The surface this binder covers is mostly helical, a patch of aromatic and aliphatic side chains bordered by polar groups and a little loop. It belongs to the Killer protein of Bartonella, and the binder is a nanobody of 113 residues. Every structure and every verdict on binding here is computed, and none is measured.

Target sequence: MAIVSFKHKGLKLFFETGSHKGIQSAHAKKLANILVILDTISSPEQVTIKSYRLHALTGDLKGYWSMRVSANWRVTFRFIGTDIELVDYQDYH

Starting nanobody: DVQLQASGGGSVQAGGSLRLSCVASQNISSFFVMGWYRQVPGSQRERVALIFDGKPQYAGSVEGRFTISRDNAKNSIYLQMNNLKPEDSAVYYCRAASDGFYWGQGTQVTVSS

Structure prediction before any mutation:
């Protein structure tokens, strides 16, 4: 029940220090909420807020999940047991 | 401007107790998360305890020995640490989240065998 790794260095820095250097400042509040959720849940059904649009990914990202940051931006991740790994933050335009 | 001031660290023998305090510069009801992390030199900071969605959560290594609490009137959170062990020795930091992530200054806890 914790984030054990990040793919995105700027998001890791934000989570560890609060620095906006590698993220969009307009996303900071939403990213903070998403990251705390990911650091505390053990399964996808614990994400109950519909506006995050949590859903499983397919194709090359099969086994990953996506949560909405903004119209074009997503946080993606996968479970390893009850922990979260490979947290990423990316533009899906 | 968010400031968090941690205090209450010190030296104790194993089996002893300490109570850490963290005072916020703004009303703590504005944070959706507050908690305690600790760091041993050369290691990453690790989560010790936090209050999220009104519920306390603990690292497995401290569950049953540490208790996190909050006092809105004093704008503070606390960590009661009982039955302390040498492996609990670290710098302890309070943390809060609202429109970002914020850290307090560390307070040293040293537990001797």
């Amino acid at each position: 029940m914790a984030i054990v790794s990040f793919k995105h260095k700027g998001l890791k820095l934000f989570f560890e220090t609060g620095s906006h250097k590698g993220i969009q400042s307009a996303h900071a509040k939403k990213l903070a909420n998403i990251l705390v959720i990911l650091d505390t849940i053990s399964s996808p059904e614990q994400v109950t807020i519909k506006s995050y649009r949590l859903h499983a990914l397919t194709g090359d990202l099969k086994g990953y999940w996506s949560m909405r940051v903004s119209a074009n931006w997503r946080v993606t991740f996968r479970f390893i047991g009850t922990d979260i790994e490979l947290v990423d933050y990316q533009d899906y335009h | 401007d968010v400031q968090l001031q941690a205090s209450g660290g010190g030296s104790v023998q194993a089996g002893g107790s300490l109570r850490l305090s963290c005072v916020a510069s703004q009303n703590i009801s504005s944070f959706f998360v507050m908690g305690w992390y600790r760091q041993v030199p050369g290691s990453q900071r690790e989560r010790v305890a936090l209050i999220f969605d009104g519920k306390p959560q603990y690292a497995g290594s401290v569950e049953g020995r540490f208790t996190i609490s909050r006092d809105n009137a004093k704008n503070s959170i606390y960590l009661q640490m009982n039955n302390l062990k040498p492996e609990d020795s670290a710098v302890y930091y309070c943390r809060a989240a609202s429109d970002g992530f914020y850290w307090g200054q560390g307070t040293q806890v040293t537990v001797s065998s």

Numbering runs sequentially along each chain and follows no antibody scheme. At the start, the binder's CDR1 and CDR2 lie against the target helix around V36, while CDR3 reaches the helix carrying F14 and F15. From the framework, R47 forms a salt bridge with target D39, and W103 hydrogen-bonds to the backbone of target E16. All changes are made in the binder, and each mutant is compared with the baseline, the best design so far.

We begin with R95->K in CDR3, where the arginine hydrogen-bonds to the backbone of target F15. Predicted affinity decreases, and the mutant has no reliable docked position. Lysine keeps the charge, so the reach and hydrogen-bonding geometry of the guanidinium group probably matter.

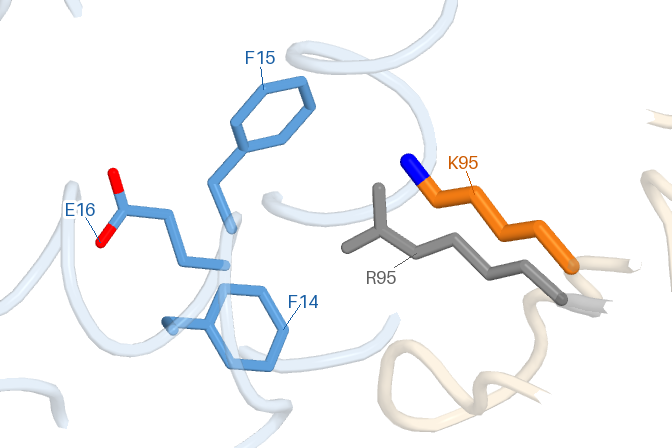
R95->K near target F14, F15 and E16, with the old side chain gray, the new one orange and target residues blue. Here and below, any dashes link polar atoms that lie close in one sampled model; some don't hold up in repeat predictions, and the text doesn't count them.

F101->W alters a CDR3 ring that nestles among target F14, F15, A32, L35 and V36. This mutant comes out behind in the prediction, with its placement uncertain. The indole may be too large for that hydrophobic pocket.

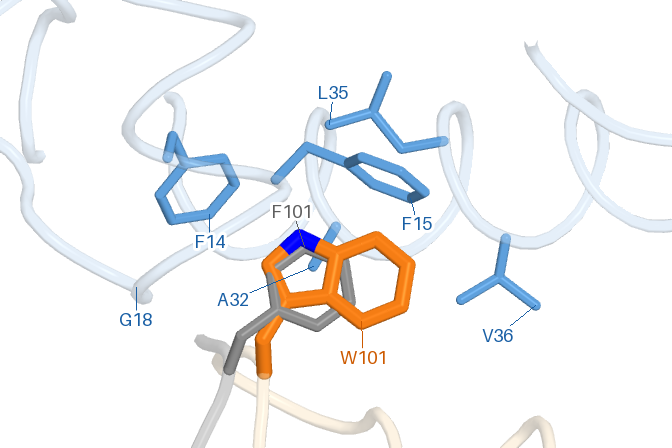
F101->W among target F14, F15, G18, A32, L35 and V36.

F101->Y adds just a hydroxyl to the same pocket-filling ring. The modelled interface deteriorates, and no dependable pose emerges. A hydroxyl may crowd the site or be buried without a partner.

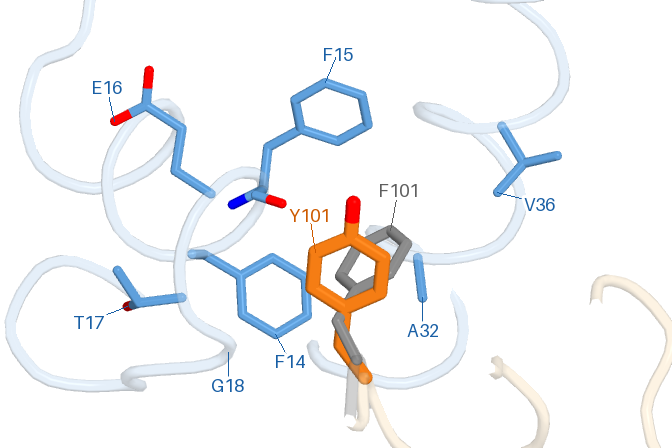
F101->Y laid onto the baseline pose, near target F14, F15, A32 and V36.

L50->R/F101->Y combines that tyrosine with a change in CDR2, where the leucine only grazes target T40. The mutant is predicted to bind far more weakly and cannot be placed with confidence. The drop exceeds that for tyrosine alone, suggesting an added cost from arginine, though L50->R is not tested by itself.

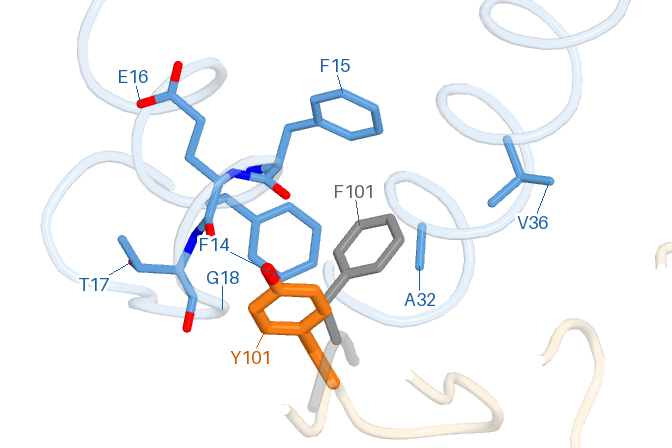
The F101->Y change of the double mutant, laid onto the baseline pose near target F14, F15, A32 and V36.

V33->Y enlarges a CDR1 residue that rests against target V36. Predicted affinity increases greatly, and this becomes the baseline. The tyrosine still meets V36, while binder L50 takes over from Q57 in packing against target T40. The broad ring plausibly fills the space beside the helix better than valine does.

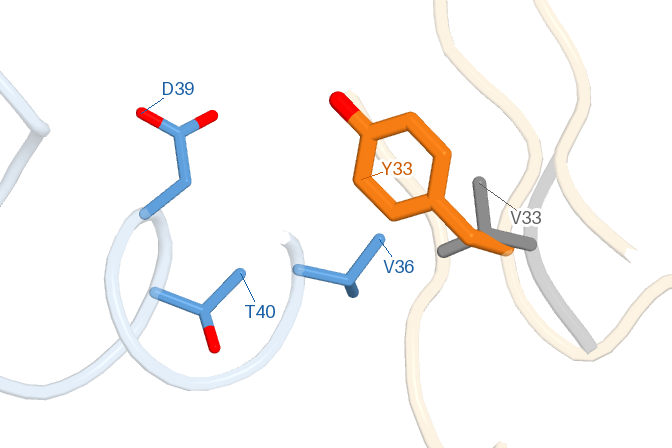
V33->Y beside target V36, D39 and T40.

F52->V shrinks a CDR2 side chain that now spans target V36, I37 and T40. The modelled interface deteriorates. Valine reaches only V36, and although binder F32 and D99 find new partners, the L50 contact with target T40 and the W103 hydrogen bond disappear. A short side chain seems unable to hold this edge in place.

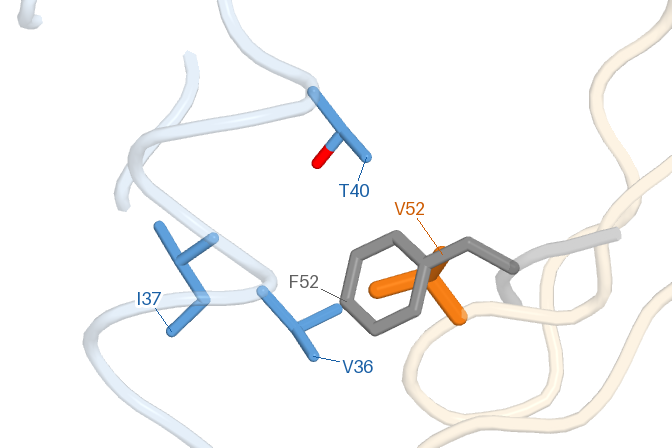
F52->V beside target V36, I37 and T40.

Y33->T replaces the ring lying on target V36 with a small, branched residue. The mutant is predicted to bind more weakly. Threonine still touches V36, and binder Q57 returns to target T40, as it was with valine. Simply touching V36 appears to count for less than covering it with a large side chain.

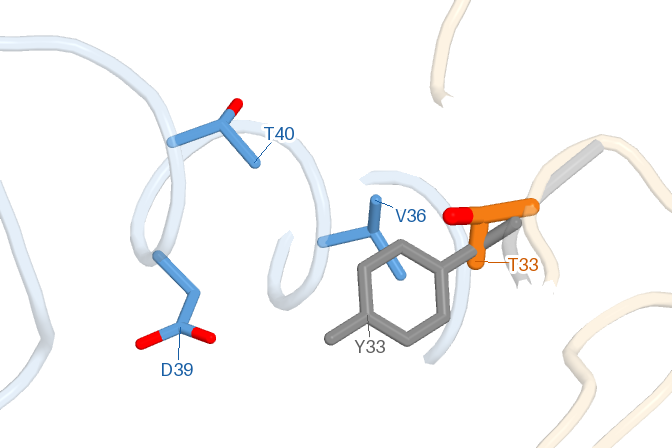
Y33->T beside target V36, D39 and T40.

F52->M puts a flexible chain in place of the ring across target V36, I37 and T40. Predicted affinity is essentially unchanged, and the baseline stays. Methionine keeps V36 and T40 but gives up I37, which suggests that reach matters more here than aromaticity.

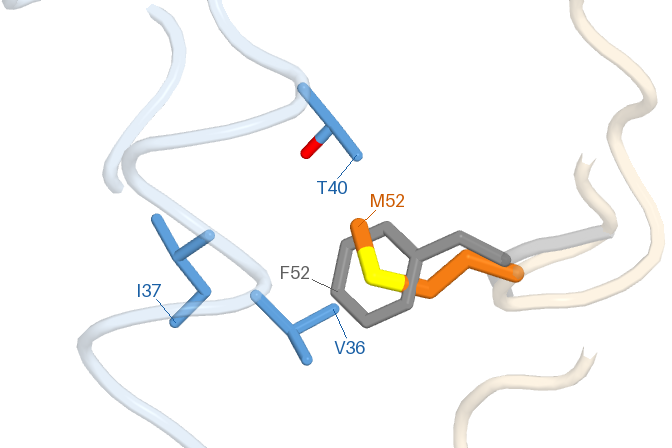
F52->M beside target V36, I37 and T40.

F101->A removes the ring from the pocket formed by target F14, F15, A32, L35 and V36. Predicted affinity decreases sharply. Alanine touches only A32, the binder shifts, and both R95 and W103 lose their hydrogen bonds to the target backbone. The phenyl ring evidently helps position its neighbours as well as filling the pocket.

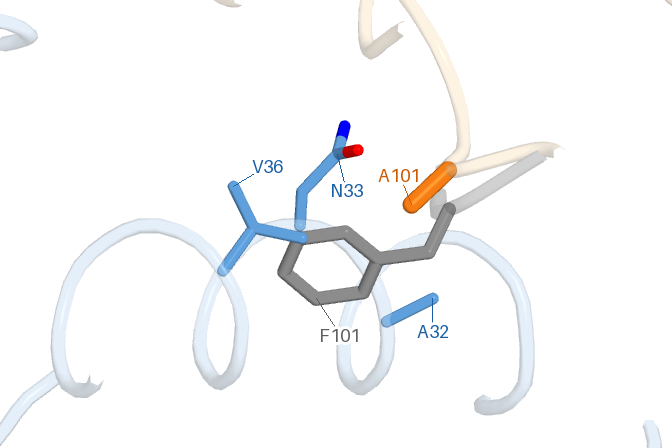
F101->A near target A32, N33 and V36, with the old binder laid onto the new pose.

R95->G deletes the side chain that bonds to the backbone of target F15. This mutant comes out far behind in the prediction. Glycine makes no lasting target contact, and at target D39 the salt bridge from binder R47 gives way to a hydrogen bond from binder Y37. The arginine's influence thus seems to extend beyond its own partner.

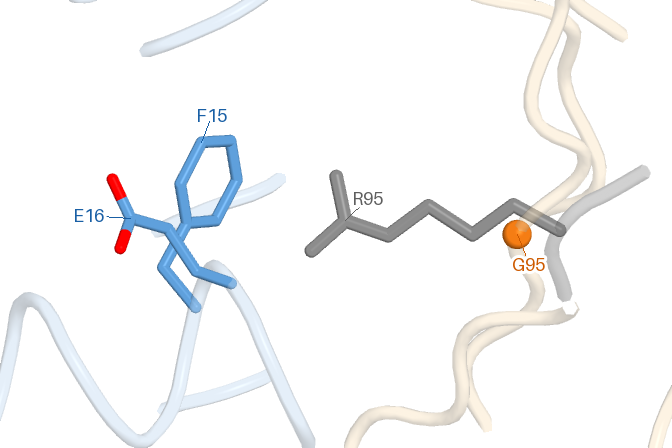
R95->G near target F15 and E16.

F52->K/S98->T changes both the ring on target V36, I37 and T40 and a CDR3 serine that brushes target K29, A32 and N33. The modelled interface improves, and both changes enter the baseline. Lysine keeps the ring's partners, while threonine only skims K29 and A32. Lysine's hydrocarbon stem can lie along the helix with its charge exposed to water, but this mutant cannot show which change is responsible.

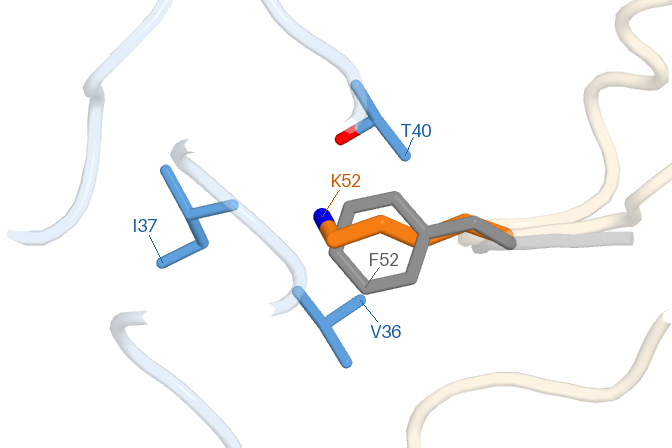
The F52->K change of the double mutant, beside target V36, I37 and T40.

K52->V shortens the chain that now runs over target V36, I37 and T40. Predicted affinity decreases. Valine again holds only V36, binder L50 and Q57 both let go of target T40, and the W103 hydrogen bond is lost. The resemblance to the earlier valine mutant strengthens the case for length here.

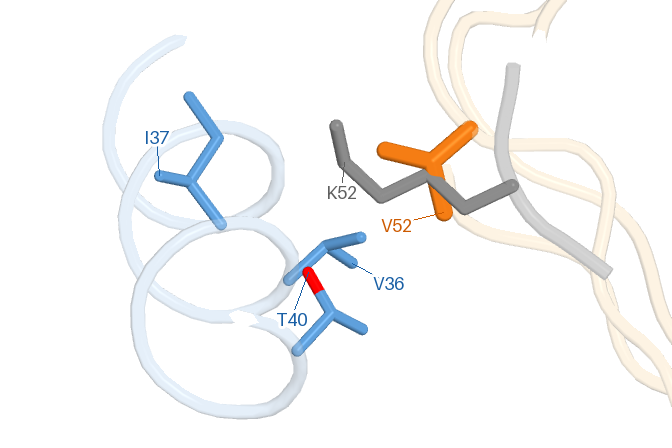
K52->V beside target V36, I37 and T40.

R95->I substitutes a branched hydrocarbon for the arginine, which in this baseline both bonds to target F15 and leans against it. The mutant is predicted to bind much more weakly. Isoleucine has no stable hold on the target, and binder L50 and K52 lose their contact with target T40. New hydrogen bonds from binder Y37, R45 and W103 apparently cannot replace the arginine's anchor.

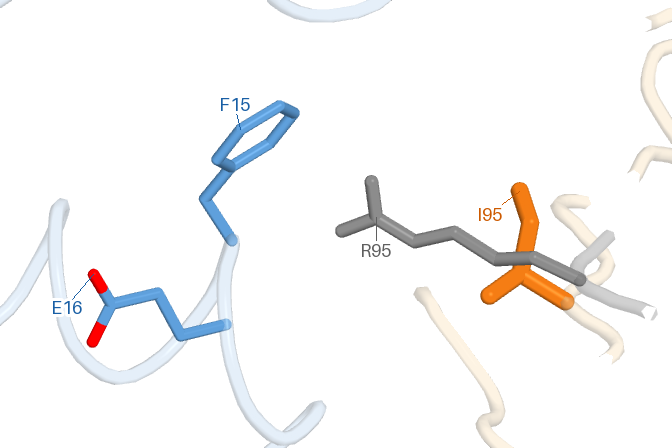
R95->I near target F15 and E16.

F101->Y is now tried on the current baseline, where the phenylalanine still sits among target F14, F15, A32, L35 and V36. The modelled interface deteriorates severely, with no trustworthy pose. Gains elsewhere do not seem to make the pocket more tolerant of a hydroxyl.

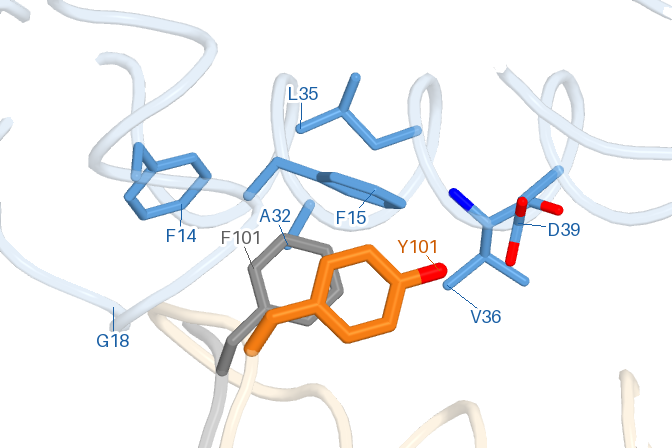
F101->Y near target F14, F15, A32, L35, V36 and D39.

G54->D changes a CDR2 glycine that has no persistent contact with the target. The mutant comes out ahead in the prediction and becomes the baseline. Aspartate makes no steady contact either, so contacts do not explain the gain. An effect on loop shape or charge is possible.

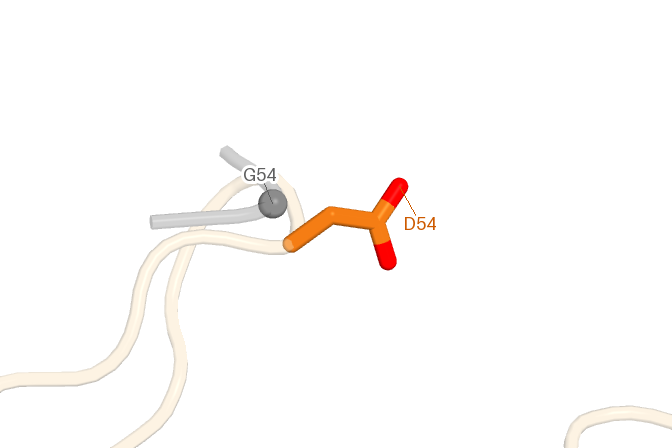
G54->D, with no target residue close enough to be drawn.

K52->F restores the original ring in place of a lysine that now lies on target V36 and T40. Predicted affinity decreases. Phenylalanine adds a contact with target I37, while binder F32 loses its contact with target K29. With T98 and D54 held constant, lysine is therefore preferred, though the contacts do not make clear why.

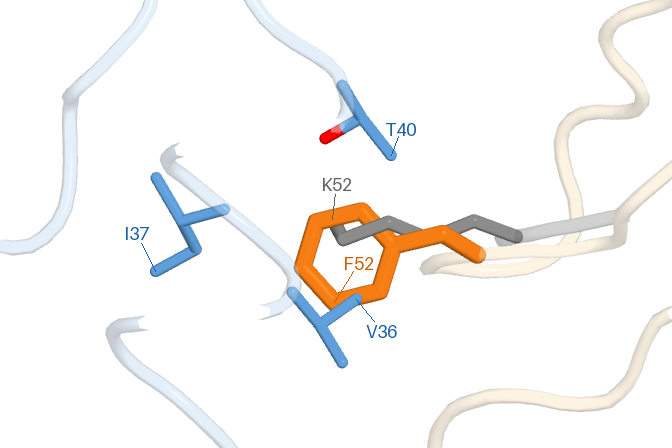
K52->F beside target V36, I37 and T40.

Y33->S/A97->L changes the ring on target V36 together with a CDR3 alanine that only just reaches the same residue. This mutant falls far behind in the prediction, and its docking is uncertain. Serine may leave a gap and leucine may crowd the helix, but their effects cannot be separated.

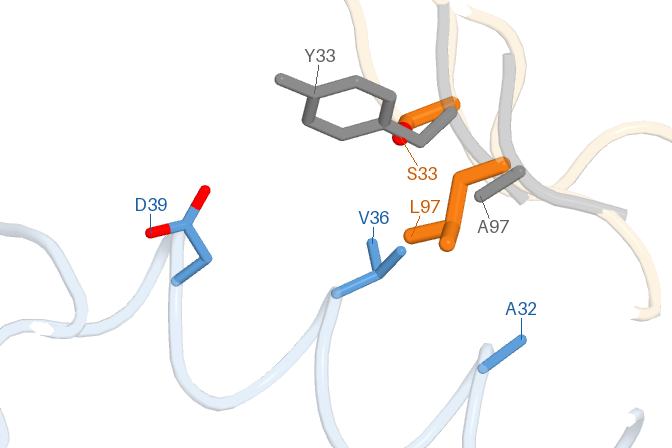
Y33->S/A97->L laid onto the baseline pose, near target A32, V36 and D39.

The best design overall carries V33->Y/F52->K/G54->D/S98->T. It is predicted to bind far more tightly than the starting nanobody, and its interface is modelled with confidence.

Final nanobody: DVQLQASGGGSVQAGGSLRLSCVASQNISSFFYMGWYRQVPGSQRERVALIKDDKPQYAGSVEGRFTISRDNAKNSIYLQMNNLKPEDSAVYYCRAATDGFYWGQGTQVTVSS

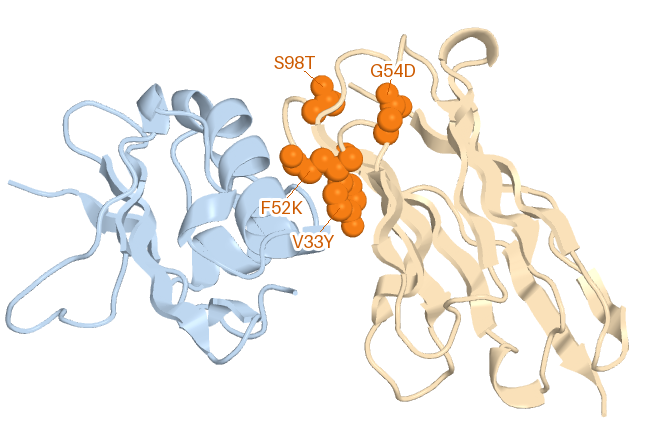
The final complex, with the target pale blue, the binder pale orange and the side chains that differ from the start as orange spheres.

For this target, the predictions favor two anchors in the binder's CDR3: phenylalanine at 101, in the pocket of target F14, F15, A32, L35 and V36, and arginine at 95, bonded to the backbone of target F15. Along the target helix bearing V36 and T40, they favor a large ring such as tyrosine at binder position 33 and a long side chain at 52, with lysine the best of those tried. Aspartate at 54 helps in the model for unclear reasons, while threonine at 98 has no demonstrated benefit of its own. Binder F32, R47, L50, Q57 and W103 complete the modelled interface, although none is tested alone.

The predictions argue against making the ring at 101 larger, smaller or more polar, against replacing the arginine at 95 even with lysine, and against short side chains at 33 and 52.